# Fitting a minibinder to a B30.2/SPRY domain

A phenylalanine on a surface loop was the landmark of this site, with a tyrosine and an aspartate on either side of it in the sequence. It belonged to the target, a B30.2/SPRY domain-containing protein from Streblomastix strix, whose sequence here may be just one domain. The binder was a 63-residue helical minibinder.

Target sequence: MSVAHTHLNPSEEDVLVEGETFTHTRDNYHGCTILFNPLINSGIYRFEVSNEHRFTSIGIADDSLPFGQDEVPSKYGWTNVVEYMNDGGMHHIGNLDGWIKGNDPFNKPGDRVALELDMDSSPRTLTFFVNDVEQKNYLTNIPAAVNFYGYIFDFGASFKVVKFKRLAKITSTHGFLSKKWEWGKEWK

Starting binder: MSEEEFEEISLEFIEAIKNAKTEPLANEAAHYFHDFISRVRRDGDDEDAEERARAVLERLRKK

The two are predicted to dock like this:
């Protein structure tokens, strides 16, 4: 079921919104972290975007971070976010060069990346998909309430929200080769 | 980008992280450093990587 959603534009100067498409319109390289409402505290959701041009990263943020102009996802501390970079790297708490490998990149125009957030399970989980393929690395212990976000900073960078849906059940399998990472712990 | 240029810019990012006045500024510098590494060393065919890094480093220096 499609979800009525809104966004928090961090900078009207830097981000042009056209329907579901978000474009960085300045060559100032300001970081633009775009949060999406609603805040998710229950249910199973799929948030999916397409990389239109140089889309940098996608993730979730703990409740109600006040992103403004030129603020990267980690502005309010890594304890409050997970970031899935378009090169396949995933980061939370840990060494600043400790981006987790194993997930697919989504760095080409037309690539789609999706987050499946299960707030009804115990523990709560976040699973990534790239071009409909479930990714190896997923998260557990998701905080009680989170927002989805997308991040751009290059001139002309653009992403489009293609799905924001509530699901009746999870589609993730978390097979034998999947690896789980705990929110709130250092990732090594 | 030459190996020498990559190392020079990388050292500038490392210094920006080390000299950051606050944890939020250190986090910001590190975030941009990871993006720089990713664009130069991975699947990015990104001819703007040096220009972008220089602009970011200059902005970080003023903060």
């Amino acid at each position: 079921m499609s979800v009525a959603h809104t966004h928090l534009n961090p900078s009207e100067e830097d981000v042009l919104v056209e329907g579901e498409t978000f474009t960085h319109t300045r060559d100032n390289y300001h970081g633009c972290t775009i949060l999406f409402n609603p805040l998710i505290n229950s249910g199973i959701y799929r948030f999916e975007v397409s990389n239109e041009h140089r889309f940098t990263s996608i993730g979730i943020a703990d409740d109600s971070l006040p992103f403004g102009q030129d603020e990267v996802p980690s502005k309010y501390g890594w304890t409050n976010v997970v970031e899935y970079m378009n090169d396949g790297g995933m980061h939370h708490i840990g060494n600043l060069d400790g981006w987790i490998k194993g997930n697919d990149p989504f760095n080409k125009p037309g690539d789609r990346v999706a987050l499946e957030l299960d707030m009804d399970s115990s523990p709560r989980t976040l699973t990534f998909f790239v071009n409909d393929v479930e990714q190896k690395n997923y998260l557990t212990n998701i905080p009680a309430a989170v927002n989805f976000y997308g991040y751009i900073f290059d001139f002309g960078a653009s992403f489009k929200v293609v799905k924001f849906k509530r699901l009746a059940k999870i589609t993730s399998t978390h097979g034998f080769l999947s690896k789980k990472w705990e929110w709130g712990k250092e990732w090594k | 980008m030459s190996e020498e240029e990559f190392e020079e810019i990388s050292l500038e990012f490392i210094e920006a992280i080390k000299n950051a006045k606050t944890e939020p500024l250190a986090n910001e510098a590190a975030h941009y450093f990871h993006d720089f590494i990713s664009r130069v060393r991975r699947d990015g065919d990104d001819e703007d990587a040096e220009e972008r890094a220089r602009a970011v480093l200059e902005r970080l220096r003023k903060k």

The structures and binding effects below, however plausible, were computed rather than measured.

That phenylalanine, target F153, touched both of the binder's interface helices. Helix 2 ran across the target's V72, Y151, M85 and W99, while helix 3 lay by its Y29 and the charged R54, D70 and D154. Each trial was built on the best design up to that point, the parent sequence.

## 1. Y32G + D43S + K63E

With Y32G + D43S + K63E in place, the target was predicted to be engaged far worse than by the parent sequence. No reliable binding mode emerged. Binder Y32 had lain against target V72 and F153 and hydrogen-bonded to D70 and the G31 backbone, while binder D43 had touched target N107 and binder K63 had paired with target D70. Losing the ring and facing an aspartate with a glutamate were both plausible costs.

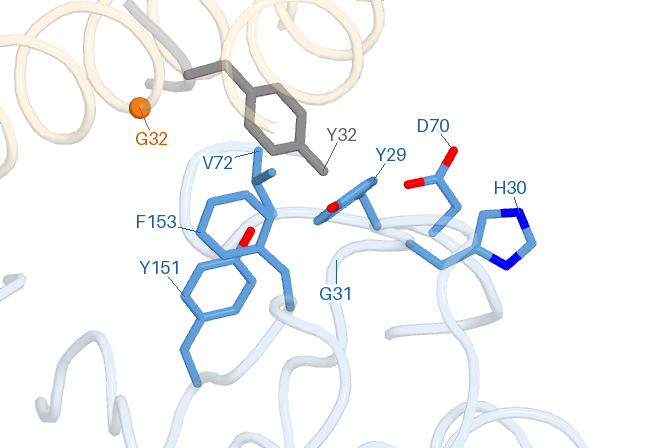
Y32G near target D70, V72 and F153, with the variant laid onto the earlier pose, the old side chain gray, the new one orange and target residues blue. Here and below, any dashes link polar atoms that lie close in one sampled model; only those that persist from model to model count as bonds in the text.

## 2. H31L + D48G + R59H

The H31L + D48G + R59H variant was predicted to keep roughly the parent's affinity and was not retained. Binder H31 had sat among target V72, P73, W78 and Y151, hydrogen-bonded to E83. Leucine gave up that bond but reached target M85 and W99, perhaps a fair exchange in so hydrophobic a pocket. Binder G48 lost the salt bridge to target R54, and binder H59 held target D70 through a hydrogen bond.

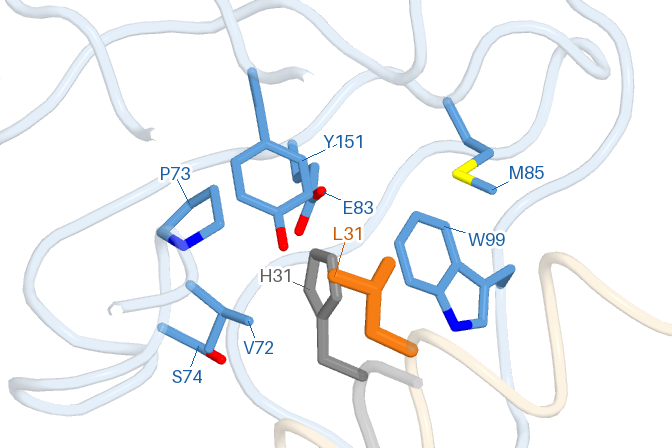
H31L among target V72, E83, M85, W99 and Y151.

## 3. P24K + D43E + G44H + K63W

By the model's reckoning, P24K + D43E + G44H + K63W made a much weaker binder than the parent sequence. The variant had no convincing placement. Binder P24 had only grazed target K75, and binder G44 had no stable partner. The substitutions removed the binder's terminal salt bridge to target D70 and may have disturbed the loop after helix 2, but the cause remained unresolved.

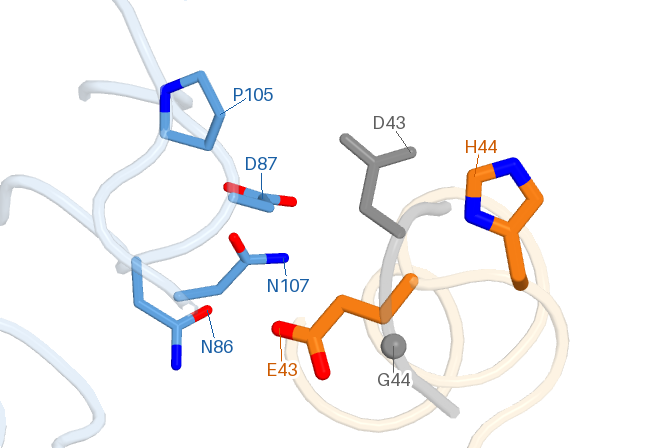
D43E and G44H near target N86, D87 and N107.

## 4. H31K + R39W + R52D

H31K + R39W + R52D appeared highly unfavorable to predicted binding. The complex could not be modelled with any certainty. Binder R39 and R52 had both formed salt bridges with target D154, which now faced a tryptophan and a like charge. Lysine at binder position 31 may also have suited the greasy pocket poorly, despite target E83 nearby.

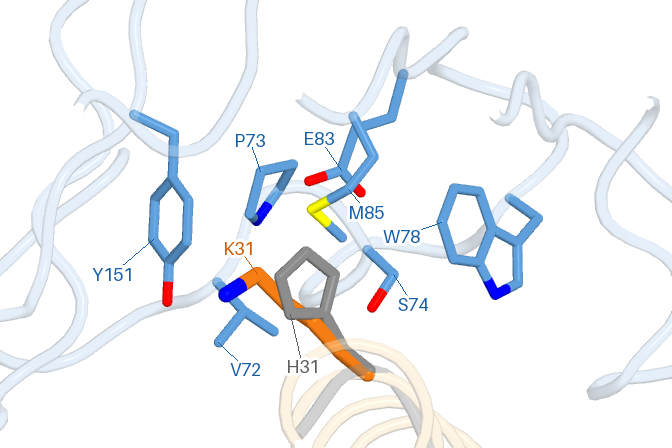
H31K near target W78, E83 and Y151, with the variant laid onto the earlier pose.

## 5. A30G + Y32E + R42K + R59Y

With A30G + Y32E + R42K + R59Y, modelled engagement fell far below the parent's. The binder settled in a different orientation, where its E32 and Y59 found no lasting partners. Both positions had previously bonded to target D70, and an acid at 32 would be expected to repel it. Binder A30 had rested on target L96 and binder R42 had paired with target D87, but their replacements only brushed the surface.

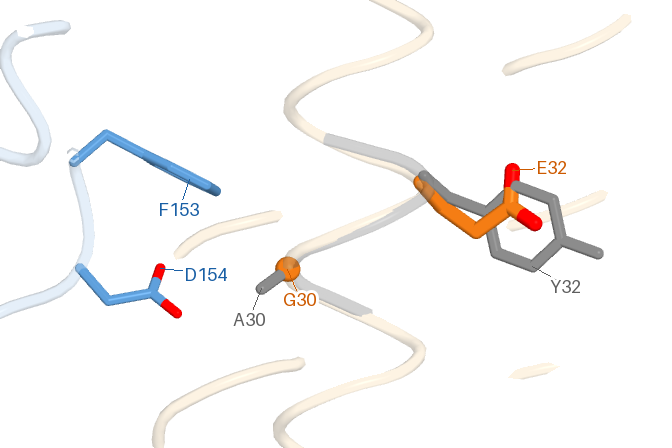
Y32E and A30G near target F153 and D154, with the old binder laid onto the new pose.

## 6. H34Y + R42Q + D43Y + D48E

The H34Y + R42Q + D43Y + D48E variant was predicted to gain affinity and became the parent sequence. Binder H34 had contacted target M85 and W99. Tyrosine kept both, extended to L96 and hydrogen-bonded to D87, fitting a hydrophobic patch with an acidic edge.

Binder Q42 traded arginine's salt bridge with target D87 for hydrogen bonds to N86 and N107, and removed a positive charge near target K101. Binder Y43 made only glancing contacts, and binder E48 lacked the bridge to target R54 in this structure. Positions 34 and 42 offered the likeliest explanations, though neither was isolated.

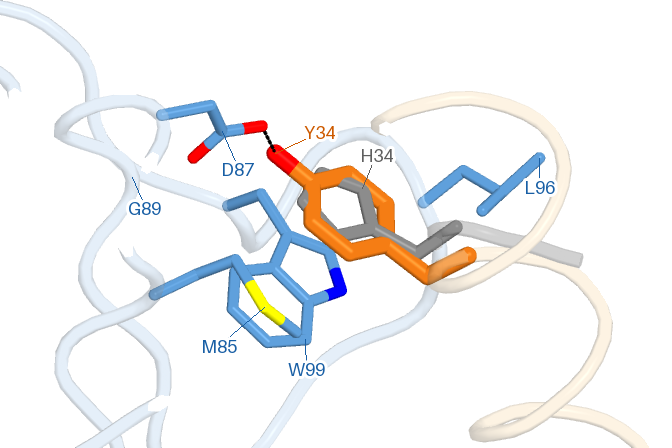
H34Y against target M85, D87, L96 and W99.

## 7. Y34W

Y34W was computed to be a far weaker binder than the parent sequence, which kept its tyrosine. The tryptophan held only target W99, losing M85, L96 and the hydrogen bond to D87. Binder F33 also came off target L96. This single substitution suggested that the patch rewarded tyrosine's shape and hydroxyl rather than aromatic bulk.

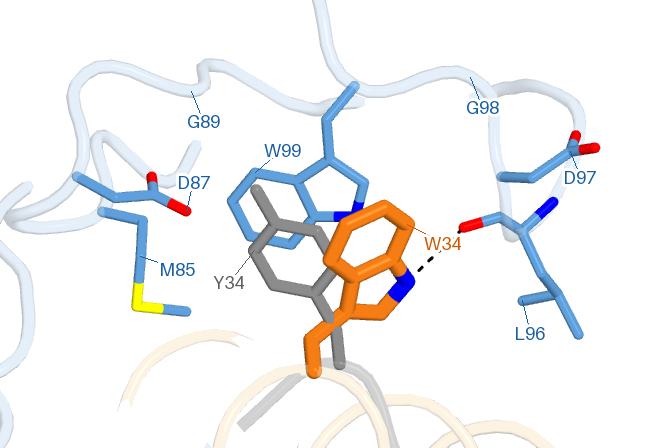
Y34W near target M85, D87, L96 and W99.

## 8. R59K

R59K proved favorable to predicted binding and was carried forward. Like the arginine, binder K59 formed a salt bridge with target D70 and a hydrogen bond to the Y29 backbone, although it let go of target N28 and H30. Binder E51 gained a hydrogen bond to target Y29. The smaller charged group may have fitted better, but the contacts did not clearly explain the gain.

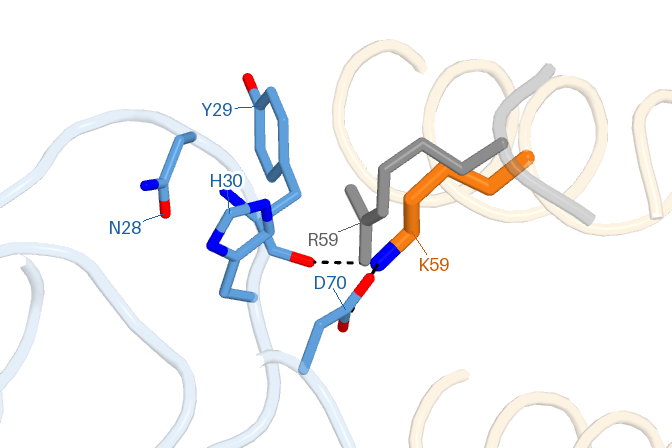
R59K beside target N28, Y29, H30 and D70.

## 9. E28P + R39W + R52N

With E28P + R39W + R52N in place, the target was engaged much less well in the prediction. Binder W39 lay against target R54 and D154, and binder N52 left target F153 for Y29, so neither salt bridge to D154 survived. Binder P28 nearly lost the glutamate's contact with target V72, and neighbouring binder N27 released target S74 and W78. Proline, lacking a backbone NH, may have distorted the helix.

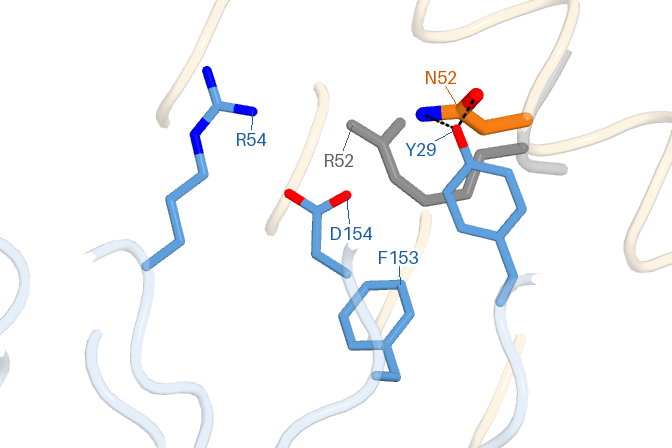
R52N near target Y29, R54, F153 and D154.

## 10. D35M + E51R + R52V

The D35M + E51R + R52V variant was expected to gain affinity and took over as the parent sequence. Binder D35 had scarcely touched the target, whereas methionine settled onto target Y151 and F153. Binder V52 kept contact with target F153, shedding both arginine's salt bridge to D154 and its like-charge approach to R54. Binder R51 lost the hydrogen bond to target Y29. Covering the aromatic surface with nonpolar side chains probably outweighed the lost polar bonds, though the credit belonged to the set.

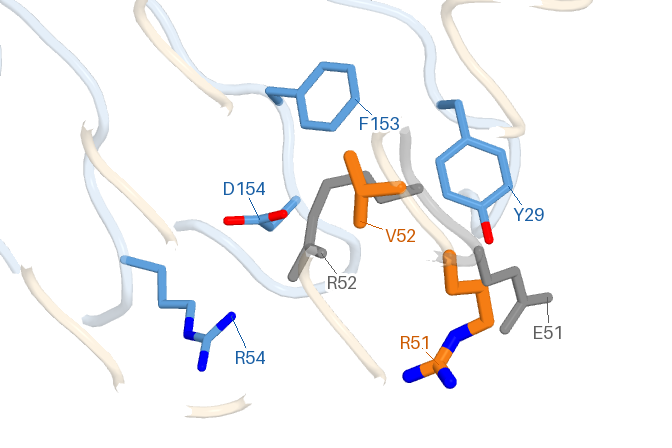
R52V and E51R near target Y29, R54, F153 and D154.

## 11. E28L + H31N + M35F + K59Q

The model made E28L + H31N + M35F + K59Q a far weaker binder than its parent. The binding mode changed: binder N31 left its pocket for target M85 and N86, and binder F35 moved from target Y151 and F153 to M85 and W99. Binder L28 and Q59 lost their hold on target V72 and D70, respectively. With the whole binder displaced, no single substitution could be blamed.

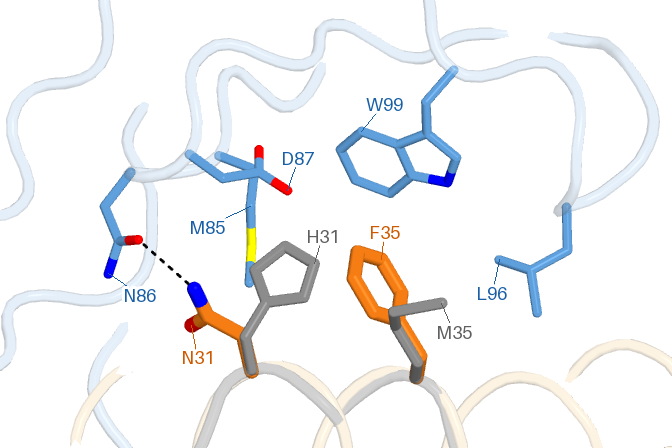
H31N and M35F near target M85, N86 and W99, with the old binder laid onto the new pose.

## 12. P24G + E28I + Y34R + V52N

P24G + E28I + Y34R + V52N seemed unfavorable to modelled binding. Binder R34 kept target M85 and W99 and formed a salt bridge with D87, but lost L96. Binder N52 set a polar amide against target F153 and Y29. Binder G24 lost target K75, which binder I28 picked up alongside V72. Poorer hydrophobic coverage was a plausible cause, and the new salt bridge did not rescue the variant.

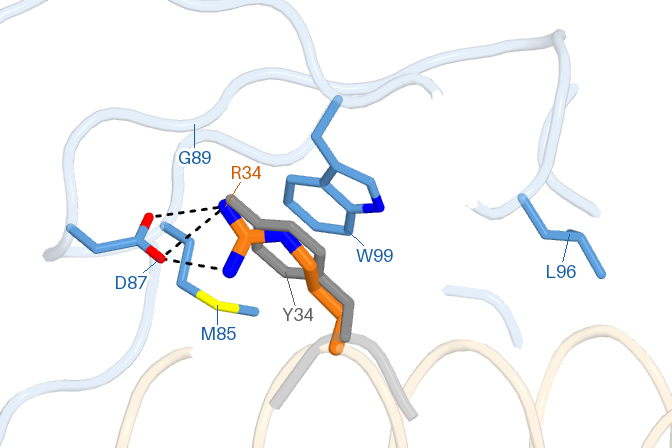
Y34R near target M85, D87, L96 and W99.

## 13. A49V

With A49V, the target was predicted to be engaged about as well as by the parent sequence, which was kept. Neither alanine nor valine at this helix 3 position made lasting contact with the target, so the extra bulk presumably had nothing to cover.

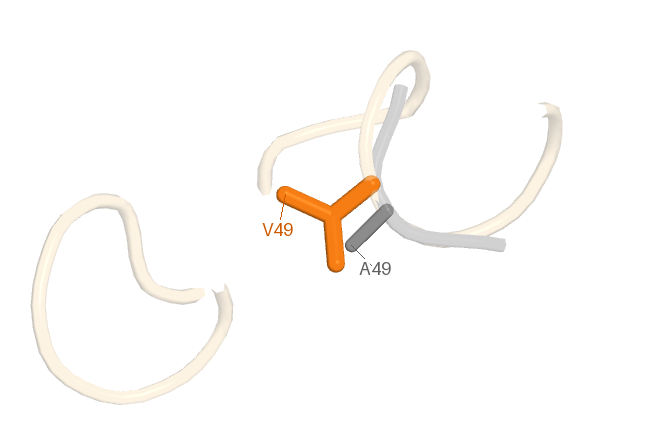
A49V, with no target residue close enough to draw.

## 14. R39K

The R39K variant was predicted to hold about the same affinity and was not adopted. Lysine reproduced both the salt bridge to target D154 and the like-charge proximity to target R54. Either basic side chain apparently served.

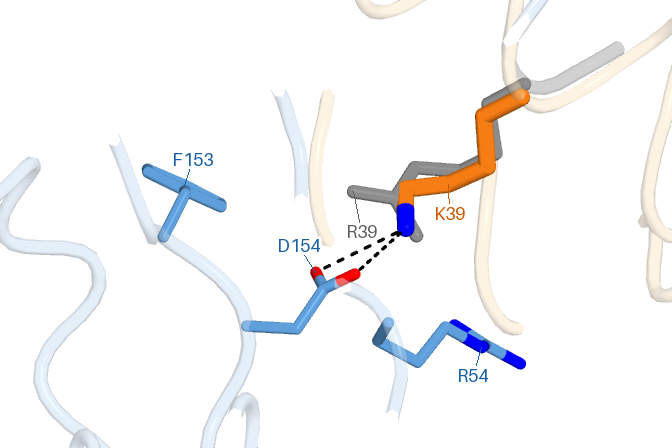
R39K near target R54, F153 and D154.

## 15. H31M + F33Y + E48S + K59M

By computation, H31M + F33Y + E48S + K59M was about as good a binder as the parent sequence, which stayed. Binder M31 lost the bond to target E83 and contacted V72, M85, W99 and Y151, just as leucine had. Binder Y33 left target L96, and binder S48 lost the salt bridge that E48 had by then formed with target R54. Binder M59 exchanged its pairing with target D70 for packing on Y29. Those polar links looked dispensable in this combination.

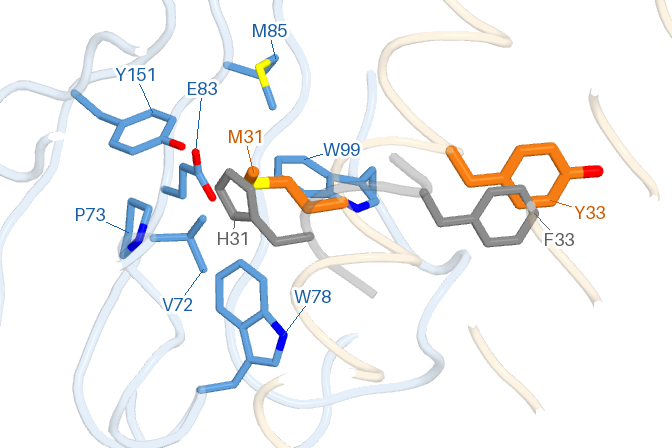
H31M and F33Y, with target V72, E83, M85, W99 and Y151.

## 16. A26K + Y32H + R39K

A26K + Y32H + R39K seemed of little consequence for predicted binding, and the parent sequence stood. Binder H32 kept a ring on target F153 while losing V72 and the hydrogen bond to D70, suggesting that the ring contact mattered more. Binder K26 reached target L96, which alanine had not, and binder K39 still paired with target D154.

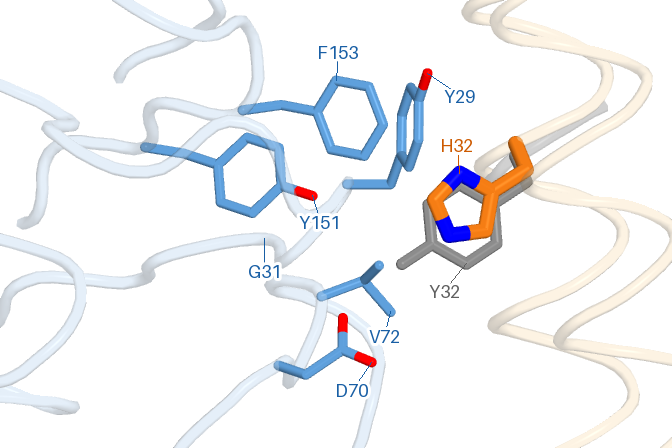
Y32H near target D70, V72 and F153.

## 17. A26K

With A26K alone, computed engagement was about equal to the parent's, and the substitution was not kept. Like the alanine, binder K26 had no stable partner here, so its earlier contact with target L96 was probably incidental.

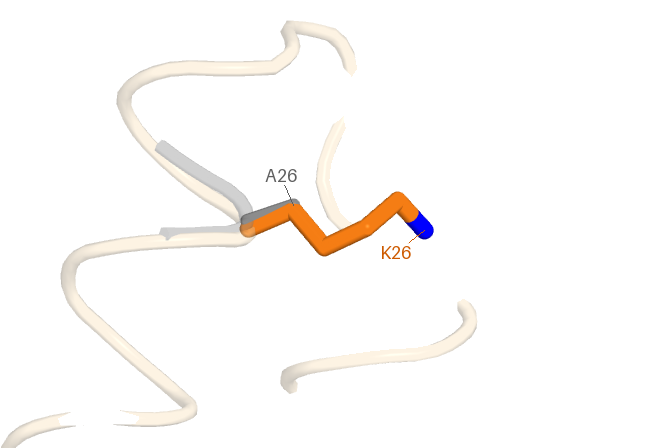
A26K, with no target residue near enough to show.

## The best design

The trial 10 design was the best overall, predicted to bind far better than the start and through a confidently modelled interface. It carried H34Y + D35M + R42Q + D43Y + D48E + E51R + R52V + R59K.

Final binder: MSEEEFEEISLEFIEAIKNAKTEPLANEAAHYFYMFISRVRQYGDDEEAERVARAVLEKLRKK

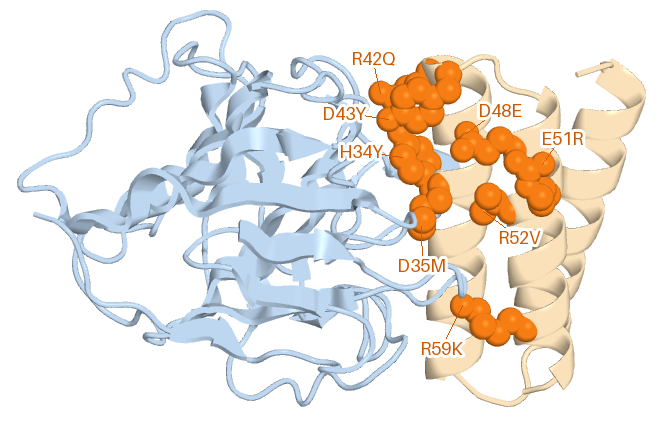
The final complex, with the target pale blue, the binder pale orange and side chains that differ from the start as orange spheres.

## What this target wanted

The predictions favored nonpolar cover over target F153 and Y151, supplied by a ring at binder position 32, methionine at 35 and valine at 52. Binder position 31 filled the pocket by target V72 and Y151, accepting histidine or, alongside other substitutions, leucine or methionine. Tyrosine was preferred at binder position 34, spanning target M85, L96 and W99 while bonding to D87.

Around that core, the predictions favored arginine or lysine at binder position 39 for target D154, and lysine over arginine at 59 for target D70, though that charge was not indispensable. Glutamine at binder position 42, facing target N86 and N107, came with an improved set. Binder positions 26 and 49 tolerated the substitutions tried.

The clearest thing to avoid was tryptophan at binder position 34. Proline at 28, lysine or asparagine at 31, glycine or glutamate at 32, tryptophan at 39 and aspartate or asparagine at 52 were also suspect, but they appeared only in combinations with poorer predicted binding, so their individual costs remained uncertain.